# Designing a nanobody against a DUF1090 domain-containing protein

The target was a DUF1090 domain-containing protein from Novacetimonas cocois, with the sequence: MKIRAPFFCLAYLTITCSAIARAEDRFPDDVAVFVHDADICRYLSGEWDSSLPERRKDALTKEIGKKCGDIYERQKRIEEKYSKNQDVMMKLKSYDF

The starting nanobody, numbered sequentially along its chain, was: QVQLVESGGGLVQPGGSLRLSCAASRSISGINAMGWYRQAPGKERESVASHGIGGATNYADSVKGRFTISRDNAKNTVYLQMNSLKPEDTAVYYCTTRDFRTGEESWGQGTQVTVSS

All structures and outcomes here are computed predictions, and none was measured.

Design 1. The binder's Gly54, in CDR2, was changed to Arg. Its backbone had hydrogen-bonded to the target's Arg42 and Asp96. The design was predicted to bind worse than the starting sequence, which remained the reference. No reliable pose emerged, but a positive charge may have been unwelcome so near the target's Arg42.

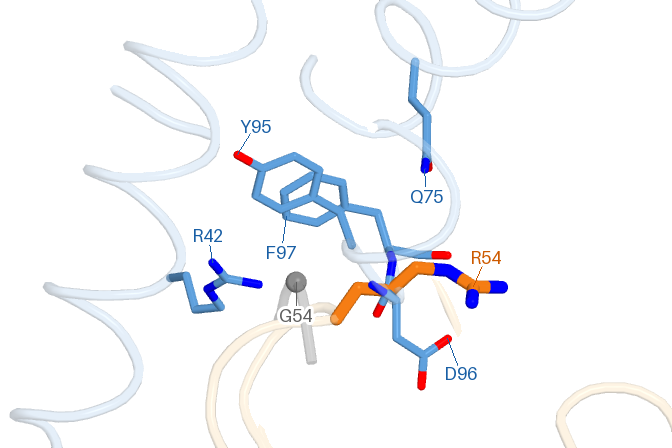
Gly54 to Arg, laid onto the earlier pose near target Arg42, Tyr95 and Asp96, with the old side chain gray, the new one orange and target residues blue. Only one of the repeated predictions is pictured each time, with dashes for its possible hydrogen bonds; the description keeps to bonds found in a majority of the models.

Design 2. Ile31 to Val shortened a CDR1 side chain that rested against the target's Cys68. Predicted binding was about the same, and the reference stood. Val kept that contact, suggesting that the extra carbon of Ile contributed little. Elsewhere, the binder's Asn73 gained a hydrogen bond to target Asp96.

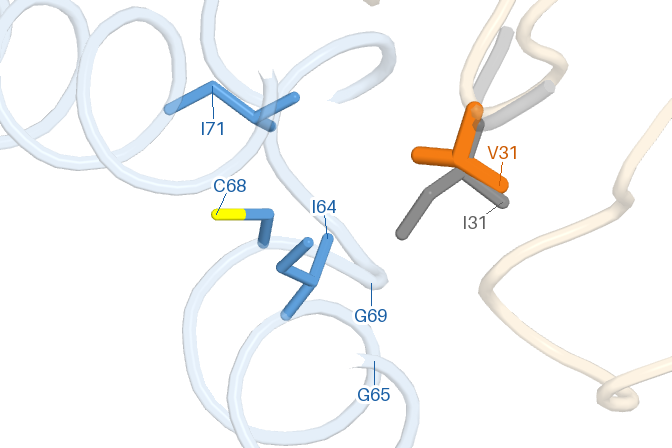
Ile31 to Val, with target Ile64, Cys68 and Gly69.

Design 3. In CDR3, Phe100 lay against the target's Trp48, Thr61 and Ile64. With Phe100 to Val, the nanobody was predicted to bind worse, and the change was dropped. The model could not place it with confidence. Val is hydrophobic too, but probably could not cover the surface that the ring had spanned.

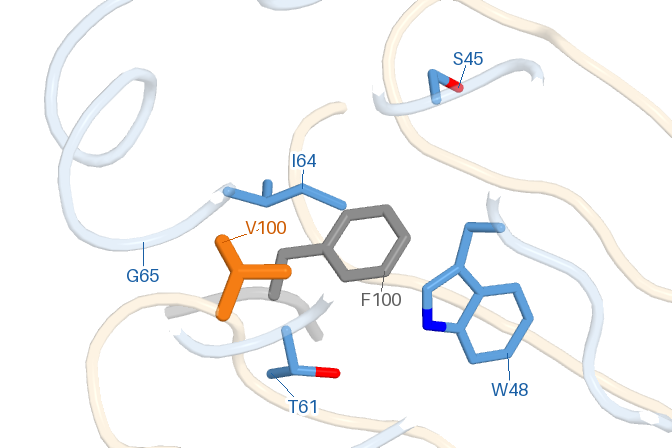
Phe100 to Val, with target Trp48, Thr61 and Ile64.

Design 4. Gly54 to Met added a side chain where the binder had met target Arg42 and Asp96 through backbone alone. This design was predicted to bind far better and became the reference. Met packed among the target's Ala38, Arg42, Ile71, Tyr72 and Tyr95, and its backbone hydrogen-bonded to Tyr72. A flexible, nonpolar chain seems to have filled a pocket that Gly left empty. That apparently outweighed losing the hydrogen bond from binder His51 to target Asp96.

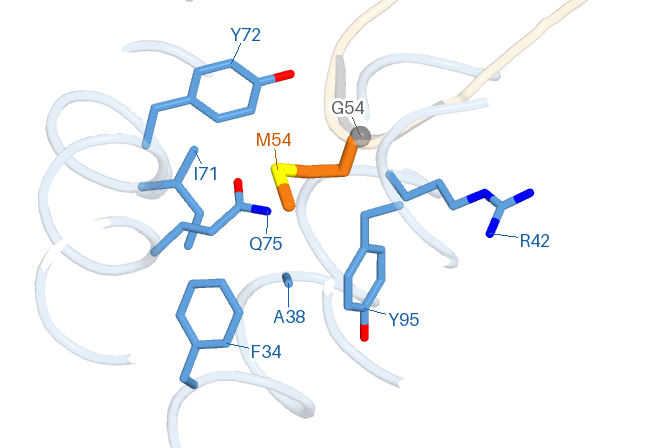
Gly54 to Met, with target Ala38, Arg42, Ile71, Tyr72 and Tyr95.

Design 5. Phe100 to Ile replaced the binder ring that now touched target Ser45, Trp48, Thr61 and Ile64. The result was predicted to bind far worse than the reference and was discarded. There was no dependable pose to inspect. As with Val, a branched aliphatic chain appeared to be a poor substitute for a flat aromatic face.

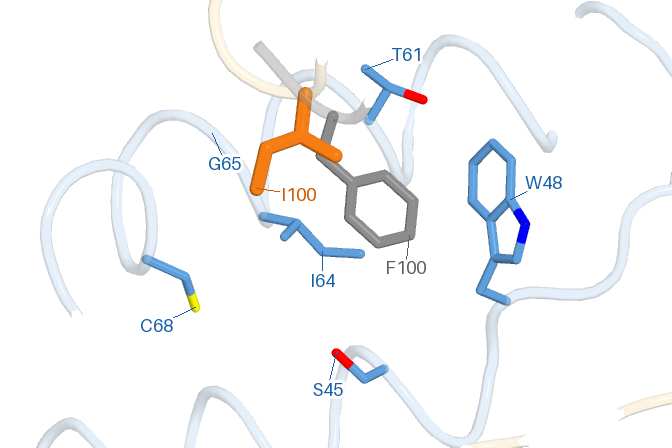
Phe100 to Ile, with target Ser45, Trp48, Thr61 and Ile64.

Design 6. Ala33, in CDR1, sat against the target's Trp48. Changing Ala33 to Lys gave a design predicted to bind far worse, so Ala stayed. Lys still touched Trp48 and added hydrogen bonds to the target backbone at Ser45 and Trp48, while binder Arg98 lost a salt bridge to target Asp58. Burying a charged amine costs it its water, and the new bonds may not have repaid that cost.

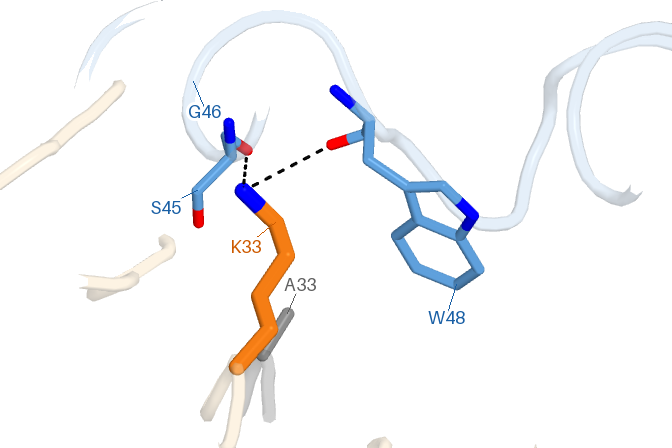
Ala33 to Lys, with target Ser45, Gly46 and Trp48.

Design 7. Gly30 to Lys lengthened a CDR1 residue that only grazed the target's Tyr72. The design was predicted to bind better and took over as the reference. Lys lay against Tyr72, and the binder's framework residue Tyr37 gained a hydrogen bond to target Asp49. The carbon chain of Lys can cover an aromatic ring while leaving its charge in water, which plausibly explains the gain.

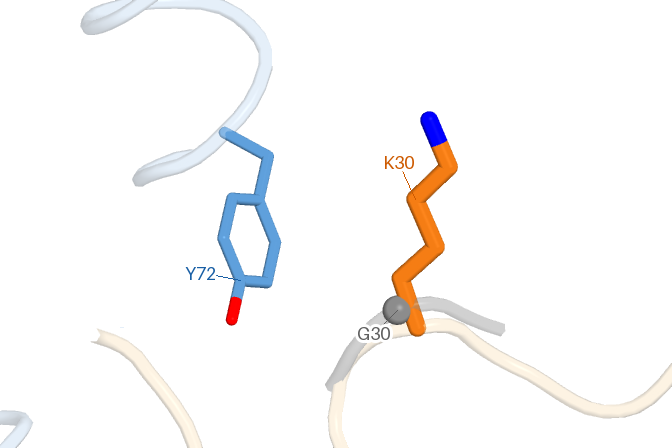
Gly30 to Lys, with target Tyr72.

Design 8. Met54 to Trp enlarged the binder residue nestled among target Ala38, Arg42, Ile71, Tyr72 and Tyr95. The variant was predicted to bind far worse, and Met was retained. Of those partners Trp kept only Ile71, lying instead against the target's Cys41, Ser45, Cys68 and Phe97. Binder Ile53 lost its contact with Cys41. The rigid double ring was probably too bulky for the pocket and disturbed the fit of the loop.

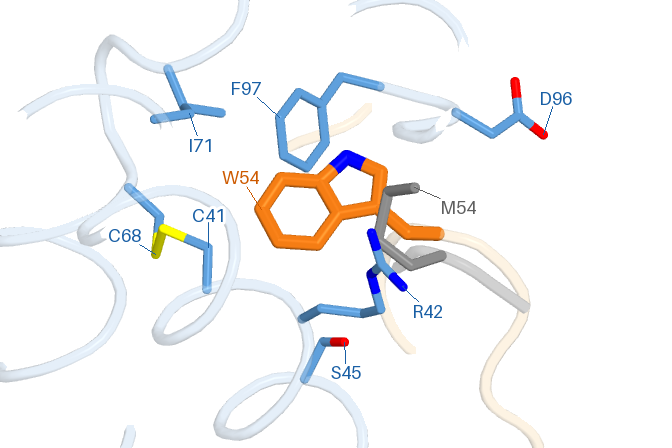
Met54 to Trp near target Cys41, Ser45, Cys68, Ile71 and Phe97, with the old binder laid onto the new pose.

Design 9. Arg98 to Tyr altered a well-connected CDR3 residue. Arg had packed against target Trp48, formed a salt bridge with Asp58 and hydrogen-bonded to Thr61 and the backbone of Lys57, although it also lay near the positive charge of Lys57. Predicted to bind better, this design became the new reference. Tyr packed against both Trp48 and Thr61 and kept a hydrogen bond to Thr61. A neutral ring probably preserved the useful contacts while relieving charge repulsion, making the salt bridge dispensable.

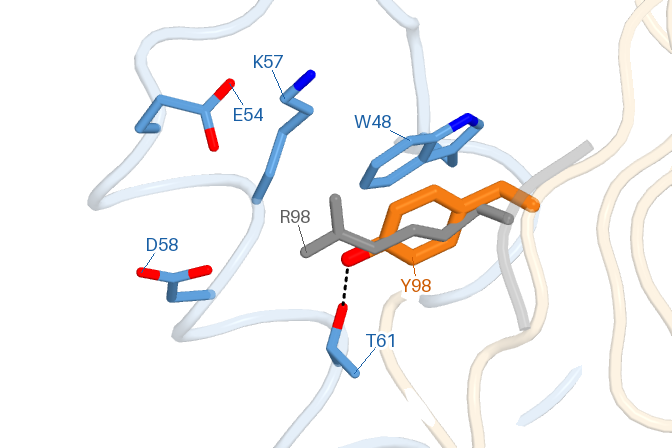
Arg98 to Tyr, with target Trp48, Lys57, Asp58 and Thr61.

Design 10. Phe100 to Ile was repeated with Tyr98 in place, the Phe now touching target Ser45, Trp48 and Ile64. Again the nanobody was predicted to bind far worse, and the reference was unchanged. Its pose was uncertain, but the aromatic ring at binder position 98 evidently did not make up for losing the one at 100.

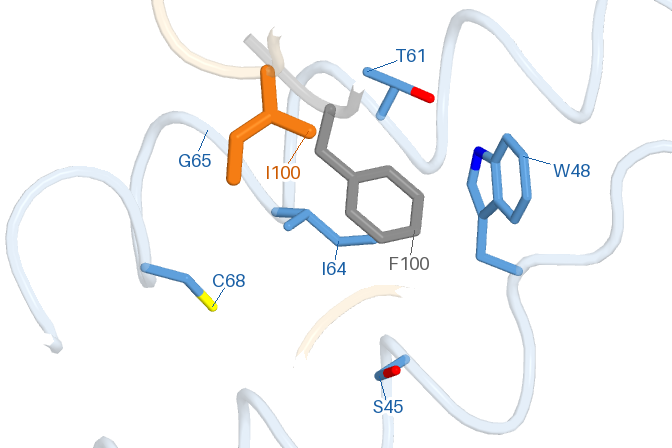
Phe100 to Ile in the Tyr98 background, with target Ser45, Trp48 and Ile64.

Design 11. The binder's Gly52, in CDR2, made only marginal contact with target Ser45 and Phe97. Gly52 to Asp was predicted to bind far worse and was rejected. With no trustworthy pose, the cause remained unclear. The site may lack room for a side chain, or the loop may need a backbone shape that Gly adopts most easily.

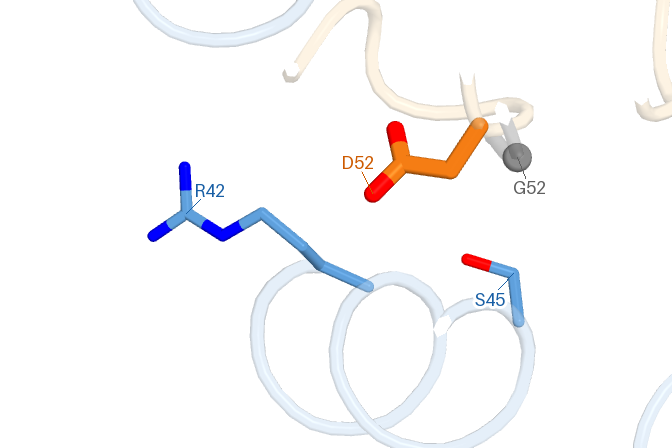
Gly52 to Asp, with target Arg42 and Ser45.

Design 12. Ala56 to Tyr put a large ring where a CDR2 methyl group had touched the target's Arg42. The design was predicted to bind far worse, leaving the reference in place. Tyr reached target Arg42, Ser45 and Gly46, but binder Gly55 and Asn58 lost their hydrogen bonds to the backbone of target Tyr95 and Gly46, respectively. The ring may have gained its contacts by wedging the loop away.

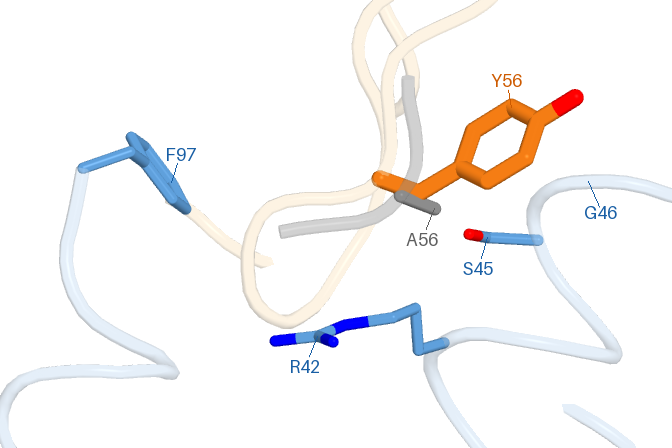
Ala56 to Tyr, with target Arg42, Ser45 and Gly46.

Design 13. Gly52 to Arg placed a long, positive side chain at the binder position that skimmed target Ser45 and Phe97. This variant was predicted to bind worse and was set aside. Arg packed against the target's Ser45 and Trp48 and hydrogen-bonded to their backbone. However, binder Ile31, Ala33 and Arg101 lost contacts with target Tyr72, Trp48 and Gly69, respectively. Since both charges had fared poorly, crowding or loop shape seemed a likelier cause than charge.

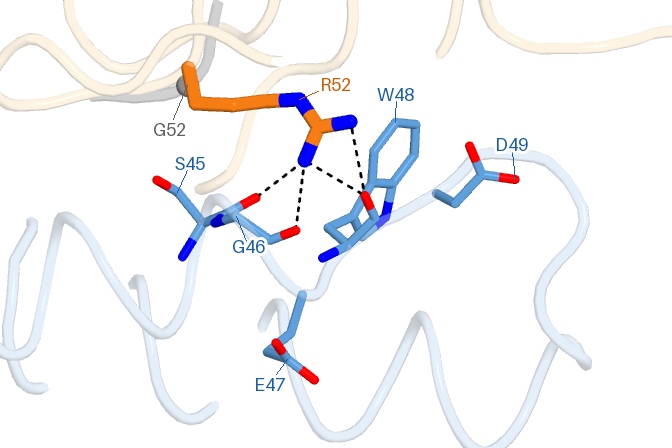
Gly52 to Arg, with target Ser45, Gly46 and Trp48.

Design 14. Thr57 to Met extended a CDR2 residue that scarcely reached the target's Phe97. The design was predicted to bind about as well as the reference, so Thr remained. Met did pack against Phe97, but this is the last residue of the target sequence, and contact with a possibly mobile chain end may be worth little.

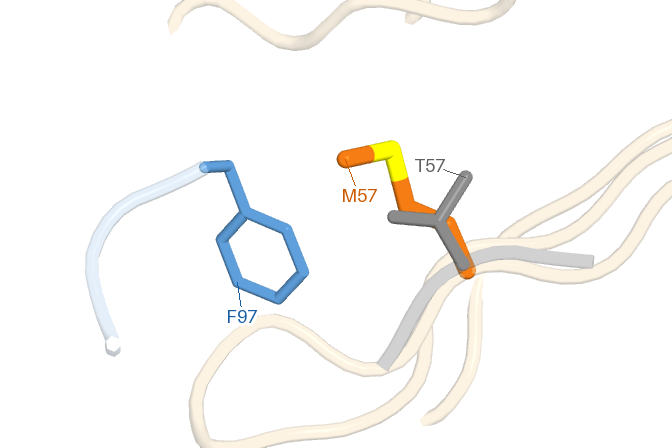
Thr57 to Met, with target Phe97.

Design 15. Ile31 to Val was tried again, with the binder's Ile now lying against target Gly69 and Tyr72. Predicted binding was essentially unchanged, and the change was not adopted. Val held on to Tyr72 but not Gly69. As in design 2, either branched hydrophobic residue appeared adequate here.

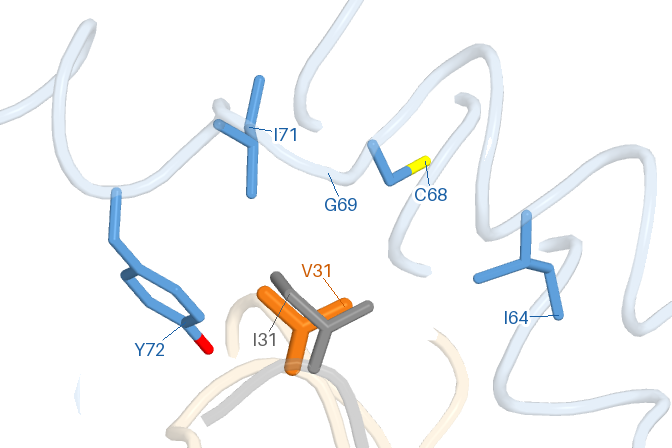
Ile31 to Val, with target Gly69 and Tyr72.

Design 16. Met54 to Gly restored the binder's original residue, removing the side chain that touched target Ala38, Arg42, Ile71, Tyr72 and Tyr95. The reversion was predicted to bind far worse, and Met stayed. Gly only brushed the pocket, and binder Ile53 lost contact with target Cys68 and Tyr72. Met therefore still seemed central with Lys30 and Tyr98 present, perhaps also by positioning its neighbor.

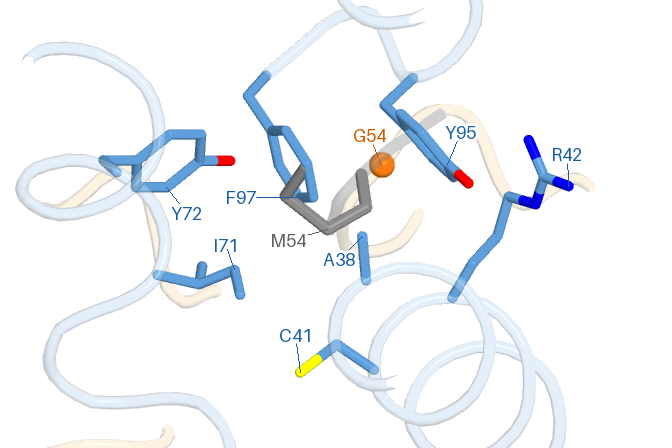
Met54 to Gly, with target Ala38, Arg42, Ile71, Tyr72 and Tyr95.

Design 17. Gly52 to Thr introduced a small, neutral side chain where the binder lightly touched target Ser45 and Phe97. It was predicted to bind far worse, so the reference kept Gly. Thr hydrogen-bonded to the backbone of target Ser45 and packed against Trp48, while binder Ile31 lost target Tyr72 and binder Tyr37 lost target Asp49. All three replacements pointed to a need for Gly itself. Size alone could not explain them, since the larger Arg did less harm.

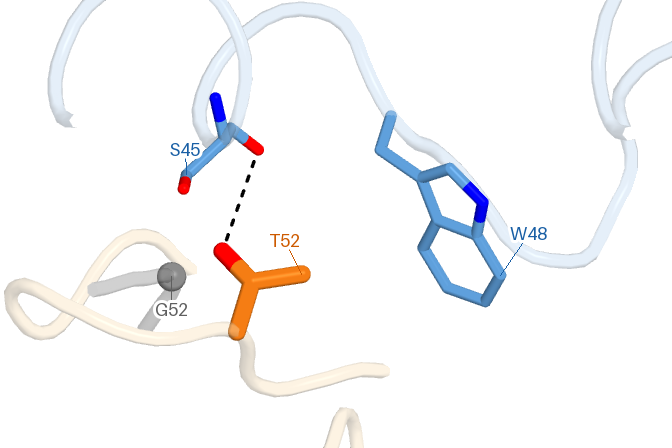
Gly52 to Thr, with target Ser45 and Trp48.

Design 18. Gly55, in CDR2, formed a backbone-to-backbone hydrogen bond with the target's Tyr95. After Gly55 to Met, the nanobody was predicted to bind far worse, and the change was abandoned. Met rested against target Asp96, but the backbone bond was gone, as were the contacts of binder Ile31 with target Tyr72 and binder Glu105 with target Ser50. Gly probably allowed a close backbone approach that Met could not match.

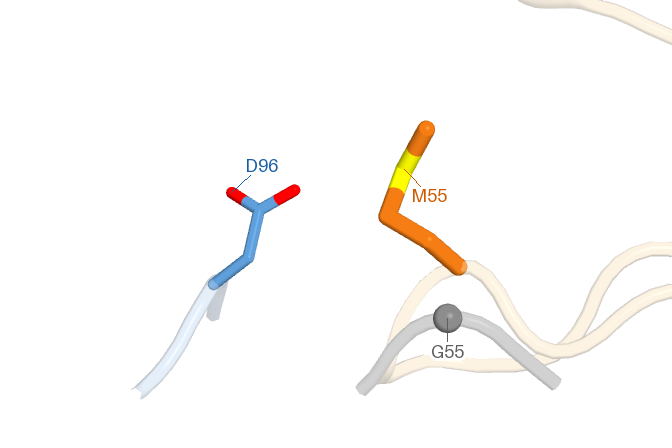
Gly55 to Met beside target Asp96, with the old binder laid onto the new pose.

The best overall was design 9, which carried Gly54 to Met, Gly30 to Lys and Arg98 to Tyr. It was predicted to bind far better than the starting nanobody, and its interface was modelled with confidence. Its sequence was: QVQLVESGGGLVQPGGSLRLSCAASRSISKINAMGWYRQAPGKERESVASHGIMGATNYADSVKGRFTISRDNAKNTVYLQMNSLKPEDTAVYYCTTYDFRTGEESWGQGTQVTVSS

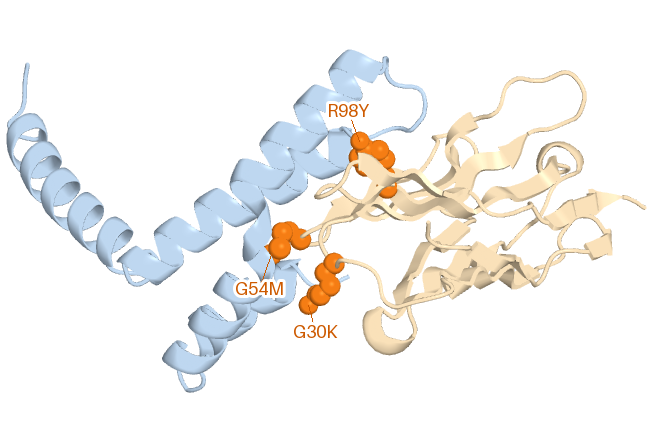
The whole final complex, with the target pale blue, the binder pale orange and the side chains that differ from the start as orange spheres.

For this target, the predictions favored hydrophobic packing in two regions. The pocket formed by target Ala38, Arg42, Ile71, Tyr72 and Tyr95 preferred flexible, nonpolar Met at binder position 54 over Gly, Trp or Arg. Nearby, target Tyr72 was covered by Lys at binder position 30 and by Ile or Val at 31. The surface around target Trp48, Thr61 and Ile64 favored aromatic residues: Phe at binder position 100, and neutral, hydrogen-bonding Tyr at 98, near the target's Lys57. Binder Ile53, Tyr37 and Glu105 also contacted the target but were never varied.

The predictions also favored keeping Gly at binder positions 52 and 55 and Ala at 33 and 56. They argued against replacing these small residues, or trading Phe100 for a branched aliphatic chain. Larger side chains at the small positions often made new contacts, but at the expense of established ones elsewhere in the modelled interface.